Nanobody designs against a BLUF domain-containing protein from Amaricoccus

The target was a BLUF domain-containing protein from an Amaricoccus species; BLUF domains bind flavin and sense blue light. The sequence used may be only one domain of it.

Target sequence: MQLVYVSTAAETLRPADLDAIAEVSRRRNEKAGLTGFLLHQGPRFYGVLEGPTRALFARMEAIVTDPRHRRVVVLREDTVTERRFRNWSFGTLPMVPIRPAQGATVEFIRDFARRM

The site combined two surfaces. Strand residues Val6, Val73, Val74 and Leu75 offered greasy patches, with Arg44, Glu77 and Asp78 supplying charge. Helix residues Phe57, Met60, Glu61 and Val64 formed a second, partly acidic face, and Arg71, Val72, Ala101 and Gln102 lay in loops. All structures and binding outcomes described here were computed, not measured.

The binder was a nanobody, numbered sequentially along its chain, with three binding loops (CDR1 to CDR3). Its starting model had no reliable placement on the target, so its contacts could not be read.

Starting binder sequence: EVQLVESGGGVVQPGGSLRLSCAASGSYSSDYTMAWYRQAPGKQRELVALITSRGRSVSADSVKGRFTISRVNAKDTVYLQMNSLRPEDTALYYCYMVVVEYGEYPEYWGQGTLVTVSS

The first design carried Leu50Arg + Gly103Tyr + Tyr105Ser, one replacement in CDR2 and two in CDR3. It ranked worse than the starting binder, which remained the incumbent. Neither model was placed reliably, so no contact explained the drop. Leu50Arg exchanged a greasy side chain for a charged one, and Tyr105Ser removed an aromatic ring.

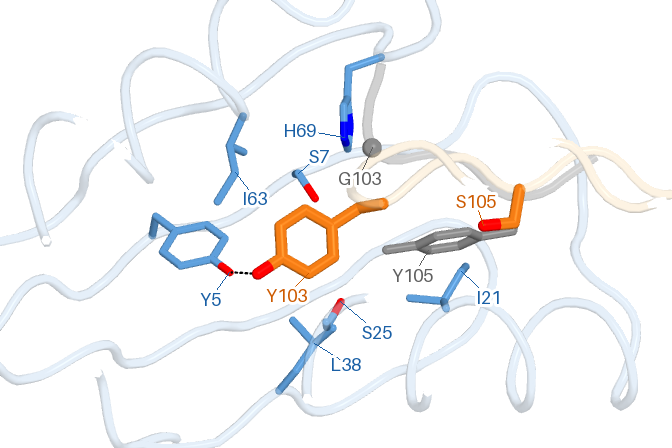
Gly103Tyr and Tyr105Ser with target residues including Tyr5, Ser7 and Leu38; old side chains are gray, new ones orange and target residues blue. Dashes in these pictures mark polar contacts in a single prediction; the text counts only contacts that most of the models share.

Next came Leu50Tyr + Val100Ser + Tyr105Glu, again on the starting binder. This design also ranked worse and was set aside. Val100Ser and Tyr105Glu both made CDR3 more polar, but without a dependable pose the effect could not be assigned to either, or to Leu50Tyr.

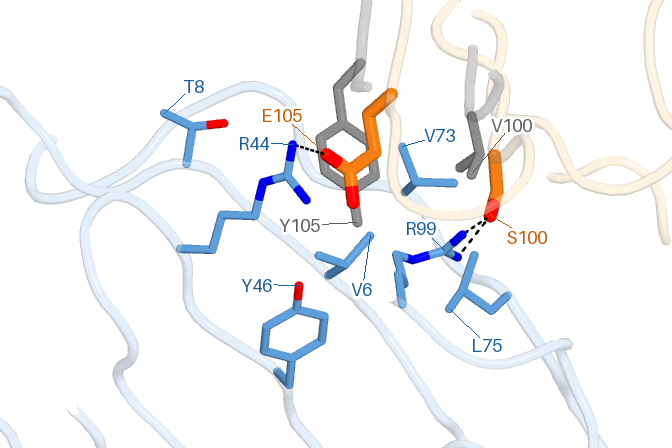
Tyr105Glu and Val100Ser with target residues including Val6, Arg44, Val73 and Leu75.

Leu50Lys + Thr52Ser + Ser59Asn changed CDR2 alone. The outcome was worse, and the starting binder stayed in place. Lysine put a positive charge at position 50, while the other two replacements were mild; with no trustworthy pose, the contacts could not say which mattered.

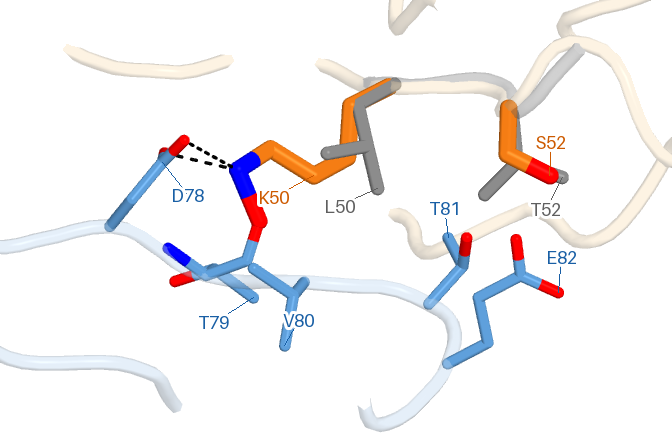
Leu50Lys and Thr52Ser with target residues including Asp78, Thr79 and Glu82.

Ser53Pro was a single replacement in CDR2. It ranked far better than the starting binder and became the incumbent. The model now had a confident placement, with Pro53 resting against target Val74. A greasy proline probably suits that valine better than a polar serine, though the gain coincided with the whole pose becoming readable.

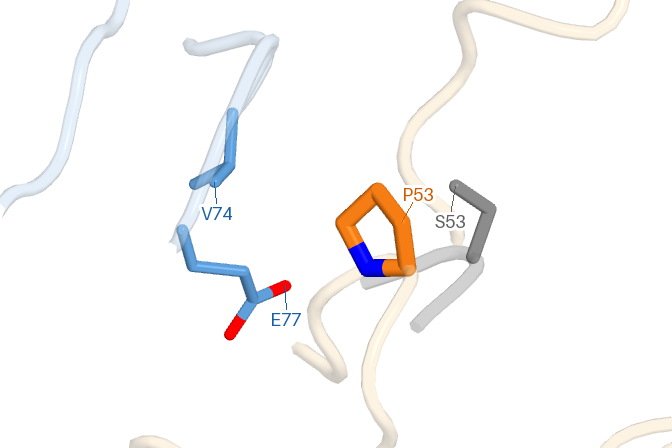
Ser53Pro with target residues Val74 and Glu77.

Arg54Lys, the neighboring CDR2 position, was tried alone on the Pro53 binder. It ranked about the same, so the incumbent was kept. Both side chains lay against target Glu77 and hydrogen-bonded to its backbone, and the binder's own backbone also bonded to Glu77. Lysine added a salt bridge with target Asp78, yet this brought no clear predicted benefit.

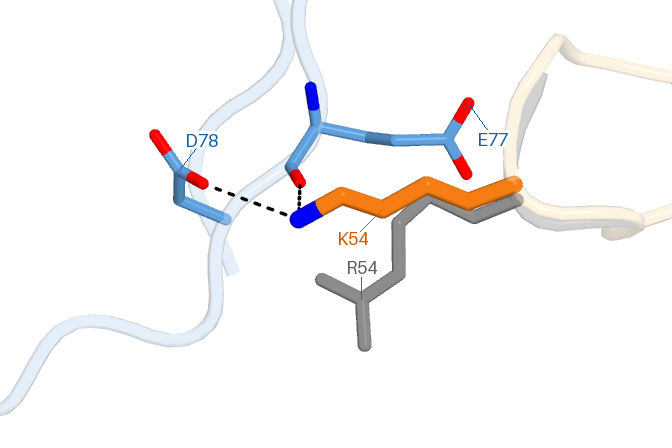
Arg54Lys with target residues Glu77 and Asp78.

Thr33Gln + Arg56Asn + Ser57Thr touched CDR1 and CDR2. This design ranked better and became the incumbent. Thr33 had bonded to the backbone of target Val74; Gln33 reached the backbones of both Val72 and Val74. Asn56 kept Arg56's contact with Phe57 and added a hydrogen bond to Glu77, while Thr57 only grazed Phe57. Pro53 lost its contact with Val74, so the gain did not come from every contact improving. The added polar bonds may have helped, but the three replacements were not separated.

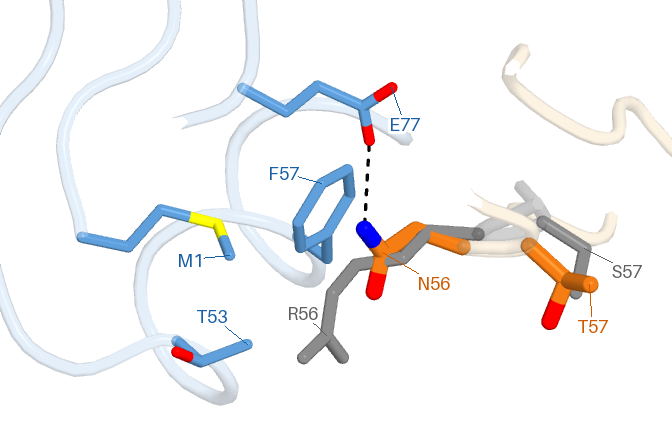
Arg56Asn and Ser57Thr with target residues Met1, Thr53, Phe57 and Glu77.

Thr52Val + Arg54Gly + Tyr96Leu + Val100Ile were then combined. The result ranked worse, leaving the incumbent unchanged. Val52 still lay against target Val74 and Glu77 but lost threonine's hydrogen bond to Glu77, as valine has no hydroxyl. Gly54 kept only the backbone bond to Glu77, and Leu96 lost a slight touch on Arg71. Ile100 gained contact with Val73, which evidently did not make up the difference.

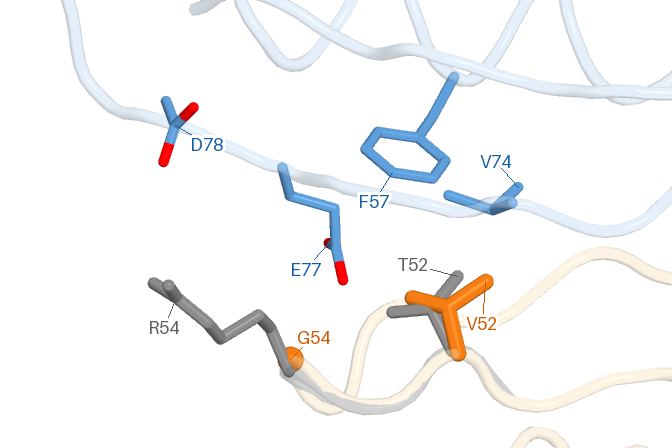
Thr52Val and Arg54Gly with target residues Phe57, Val74, Glu77 and Asp78.

With Arg54Ser + Ser59Asp + Tyr105Asp, the ranking was about the same, and the incumbent stood. Tyr105 had covered target Val6, Val73 and Leu75; Asp105 gave that up for a salt bridge with Arg44. Opposite charges may have offset the lost greasy contact. Ser54 still engaged Glu77, and residue 59 merely brushed Glu61 before and after.

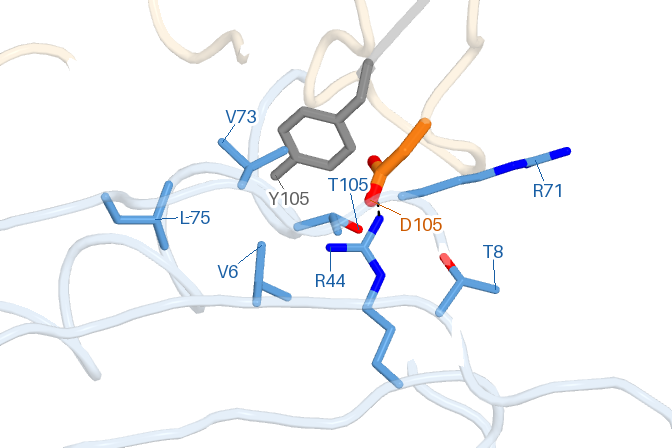
Tyr105Asp with target residues including Val6, Arg44, Arg71 and Leu75.

Thr52Tyr + Arg54Ser + Val58Met + Tyr105Trp brought larger side chains to three positions. It ranked far worse and was not kept. Tyr52 added contact with target Phe57 but lost the hydrogen bond to Glu77; Met58 no longer touched Met60; Trp105 left Val73 and Leu75 for Ser7 and Arg44. The whole pose shifted, perhaps because the added bulk fitted poorly, and no single replacement could be blamed.

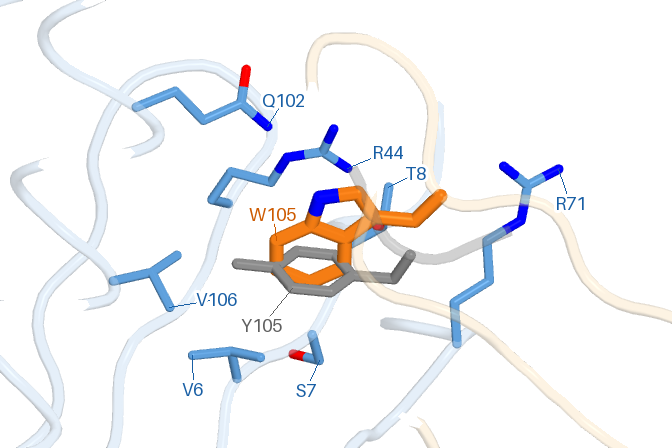
Tyr105Trp with target residues including Val6, Ser7, Arg44 and Arg71.

Arg54Lys was tried alone again, now beside Gln33, Asn56 and Thr57. Once more it ranked about the same, and Arg54 stayed. Lysine gained a hydrogen bond to the backbone of target Glu77 and a salt bridge with Asp78. Either positive side chain seemed to serve here.

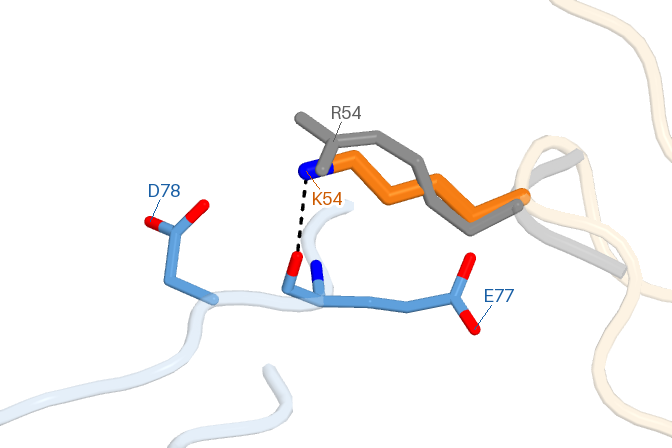
Arg54Lys, on the later binder, with target residues Glu77 and Asp78.

Asp31Thr + Arg54Lys + Val98Ala + Glu104Asp spread across all three loops. The design ranked better and became the incumbent. Direct contacts changed little: residue 31 still just reached target Gln102, Ala98 kept the contact with Val73, and residue 104 touched nothing. Elsewhere, Tyr105 gained a hydrogen bond to Arg44 and Val58 met Phe57. Since Arg54Lys alone had been neutral, the gain probably needed the other replacements, but which ones remained open.

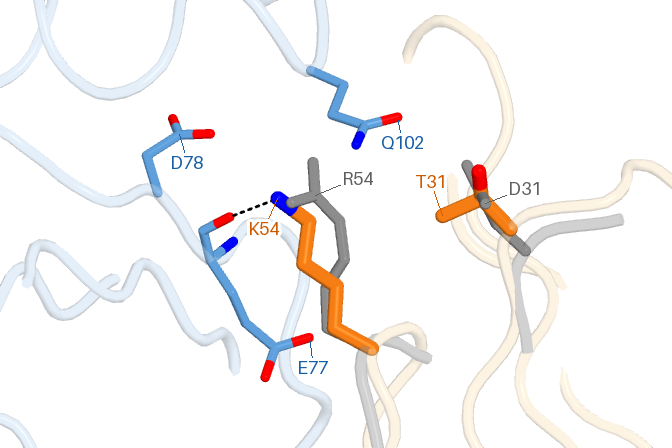
Arg54Lys and Asp31Thr with target residues Glu77, Asp78 and Gln102.

Ser59Asp + Val100Ile + Tyr105Ser followed. This ranked worse, and the incumbent was retained. Tyr105 had covered target Val6, Arg44, Val73 and Leu75 and bonded to Arg44; Ser105 only grazed Leu75, as expected of so small a side chain. Ile100 kept Leu75 but lost Gln102, while Asp59, like Ser59, scarcely met Glu61.

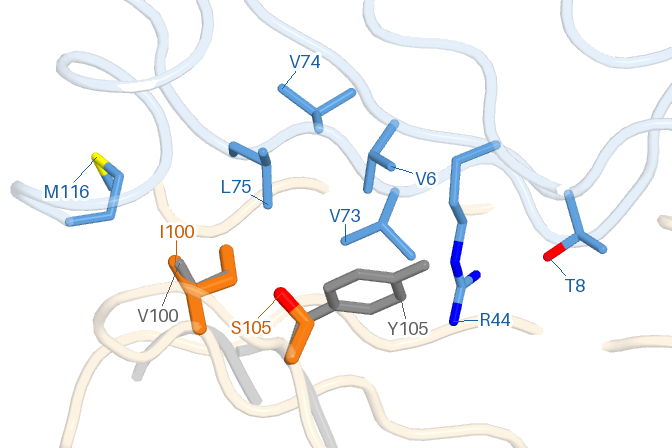
Val100Ile and Tyr105Ser with target residues including Val6, Arg44, Val73 and Leu75.

Tyr105Arg tested that CDR3 position by itself. It ranked worse, so Tyr105 remained. Arginine still touched target Val6 but lost Val73 and Leu75, and it sat near Arg44, where two positive charges would be expected to repel. Lys54 gained a salt bridge with Asp78, without rescuing the ranking.

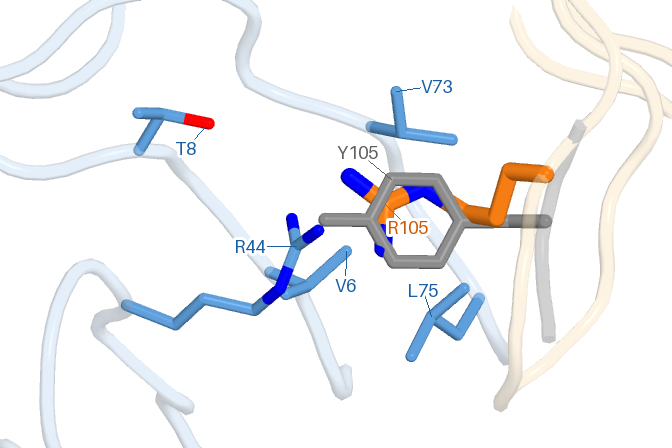
Tyr105Arg with target residues Val6, Thr8, Arg44, Val73 and Leu75.

Gln33Val + Val100Asn + Tyr105Asp altered CDR1 and CDR3 together. The design ranked far worse and was dropped. Val33 touched target Val73 and Val74 but could not replace glutamine's hydrogen bonds to the backbones of Val72 and Val74. Asn100 lost Gln102, and Asp105 again traded greasy contact for a salt bridge with Arg44. The lost polar bonds at position 33 may have weighed heavily, though they were not isolated.

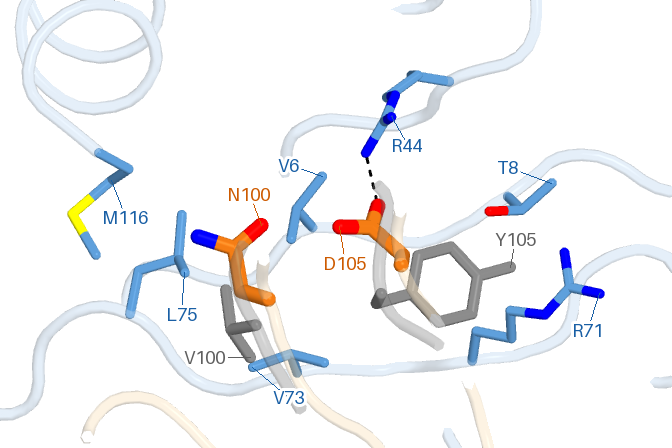
Tyr105Asp and Val100Asn with target residues including Arg44, Arg71, Val73 and Leu75.

Thr31Ser + Gln33Ser + Lys54Arg ranked worse, and the incumbent held. The shorter Ser33 bonded to the backbone of target Val74 but not Val72. Arg54 matched every contact Lys54 had made with Glu77, so it was an unlikely cause. Tyr105 also lost its hydrogen bond to Arg44, and Val58 its contact with Phe57.

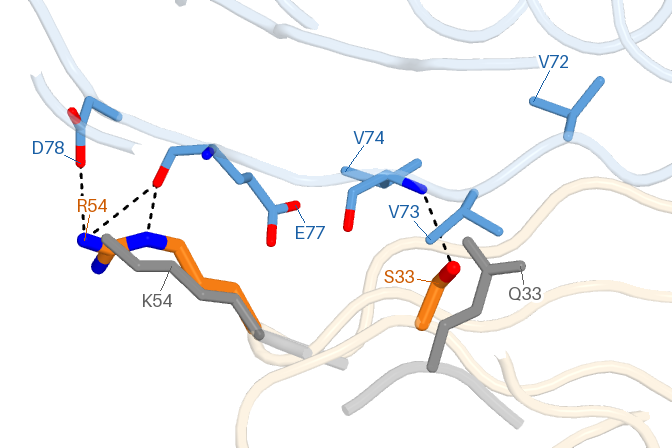
Lys54Arg and Gln33Ser with target residues Val72, Val73, Val74, Glu77 and Asp78.

Glu101Arg + Tyr102Arg + Gly103Ile rewrote three consecutive CDR3 residues. This design ranked better and became the incumbent. Arg101 lightly touched target Gln102. Residue 102 lost tyrosine's contact with Ala101 but gained a backbone-to-backbone hydrogen bond with Gln102, while Ile103 had no steady contact. These modest changes did not clearly explain the gain, nor show which replacement carried it.

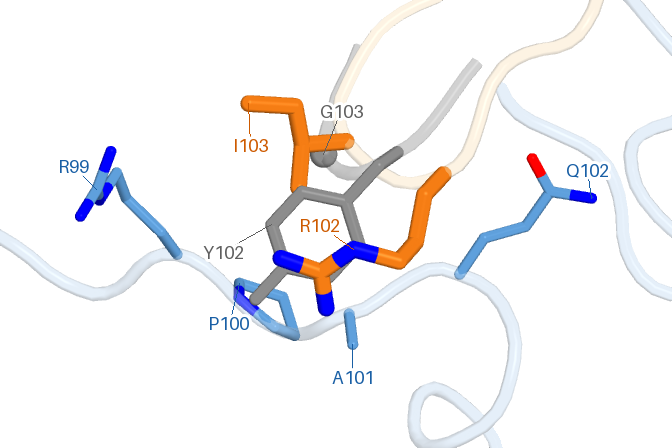
Tyr102Arg and Gly103Ile with target residues Arg99, Pro100, Ala101 and Gln102.

Lys54Asn + Tyr96Ile + Glu107Tyr ranked worse, and the incumbent was kept. Asn54 preserved the contacts with target Glu77, and Ile96 lost only light touches on Arg71 and Val73. Tyr107 lay against Arg71 and Val73 but gave up Glu107's salt bridge with Arg71. Losing that pairing of opposite charges was the likeliest cost, though still a joint result.

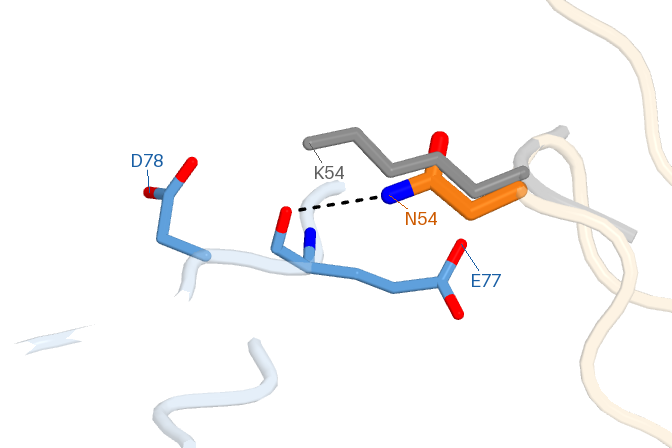
Lys54Asn with target residues Glu77 and Asp78.

Gln33Thr + Pro53Ser + Lys54Arg + Val100Lys ranked about the same, so nothing was carried forward. Thr33 kept one of glutamine's two backbone hydrogen bonds, to target Val74. Pro53 had been only skimming Val74 and Glu77, so serine lost little. Lys100 let go of Leu75, but Tyr32 moved onto Val73 and Leu75, which may have compensated.

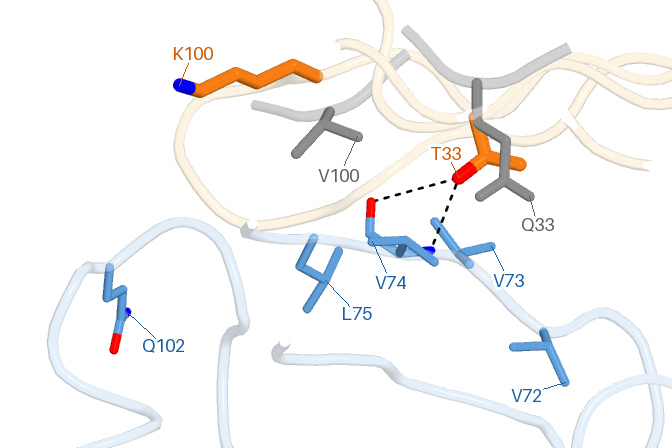
Gln33Thr and Val100Lys with target residues Val72, Val73, Val74, Leu75 and Gln102.

Ser59Lys, alone in CDR2, also ranked about the same, and Ser59 was retained. Lysine might have paired with acidic target Glu61, but it made only the same fleeting contact as serine.

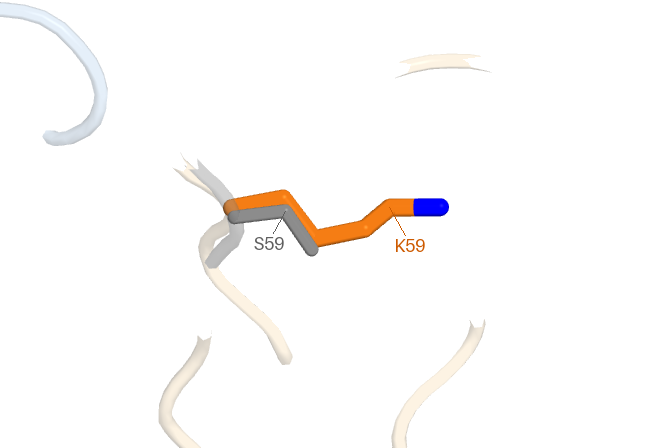
Ser59Lys, with no target residue close enough to be drawn.

The best design overall was therefore the one that introduced Arg101, Arg102 and Ile103, on top of the earlier accepted replacements. It ranked far better than the starting binder, with a confident predicted interface.

Final binder sequence: EVQLVESGGGVVQPGGSLRLSCAASGSYSSTYQMAWYRQAPGKQRELVALITPKGNTVSADSVKGRFTISRVNAKDTVYLQMNSLRPEDTALYYCYMAVVRRIDYPEYWGQGTLVTVSS

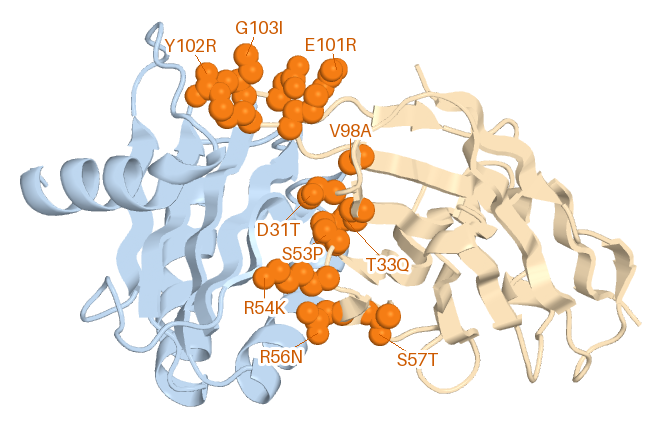
The whole final complex, with the target pale blue, the binder pale orange and side chains that differ from the start as orange spheres.

The predictions favor a binder that meets the target's strand edge with polar groups and its greasy patches with fitted, uncharged side chains. In CDR2, Thr52 and Asn56 hydrogen-bonded to target Glu77, and both designs in which position 52 lost that bond ranked worse, though other changes accompanied them. Position 54 favored a long positive side chain beside Glu77, with lysine and arginine interchangeable. Leu50 and Val58 covered the helix face around Val64, and charged replacements at 50 appeared only in poorer designs. Proline at 53 helped greatly at first, yet serine was tolerated later among other changes.

In CDR1, Gln33 suited the exposed backbone of Val72 and Val74; valine and serine appeared in poorer designs, while threonine was tolerated in combination. In CDR3, Tyr105 was the clearest requirement: an aromatic side chain that covers Val6, Val73 and Leu75 and can bond to Arg44. Arginine there was unfavorable on its own, serine and tryptophan appeared only in poorer designs, and aspartate gave mixed results. Position 100 usually held a small greasy residue against Leu75, though lysine was once tolerated. An acidic residue at 107 suited Arg71. The predictions advise against positive charge near Arg44, against giving up the polar bonds to Glu77, and against expecting much from position 59, which hardly met the target.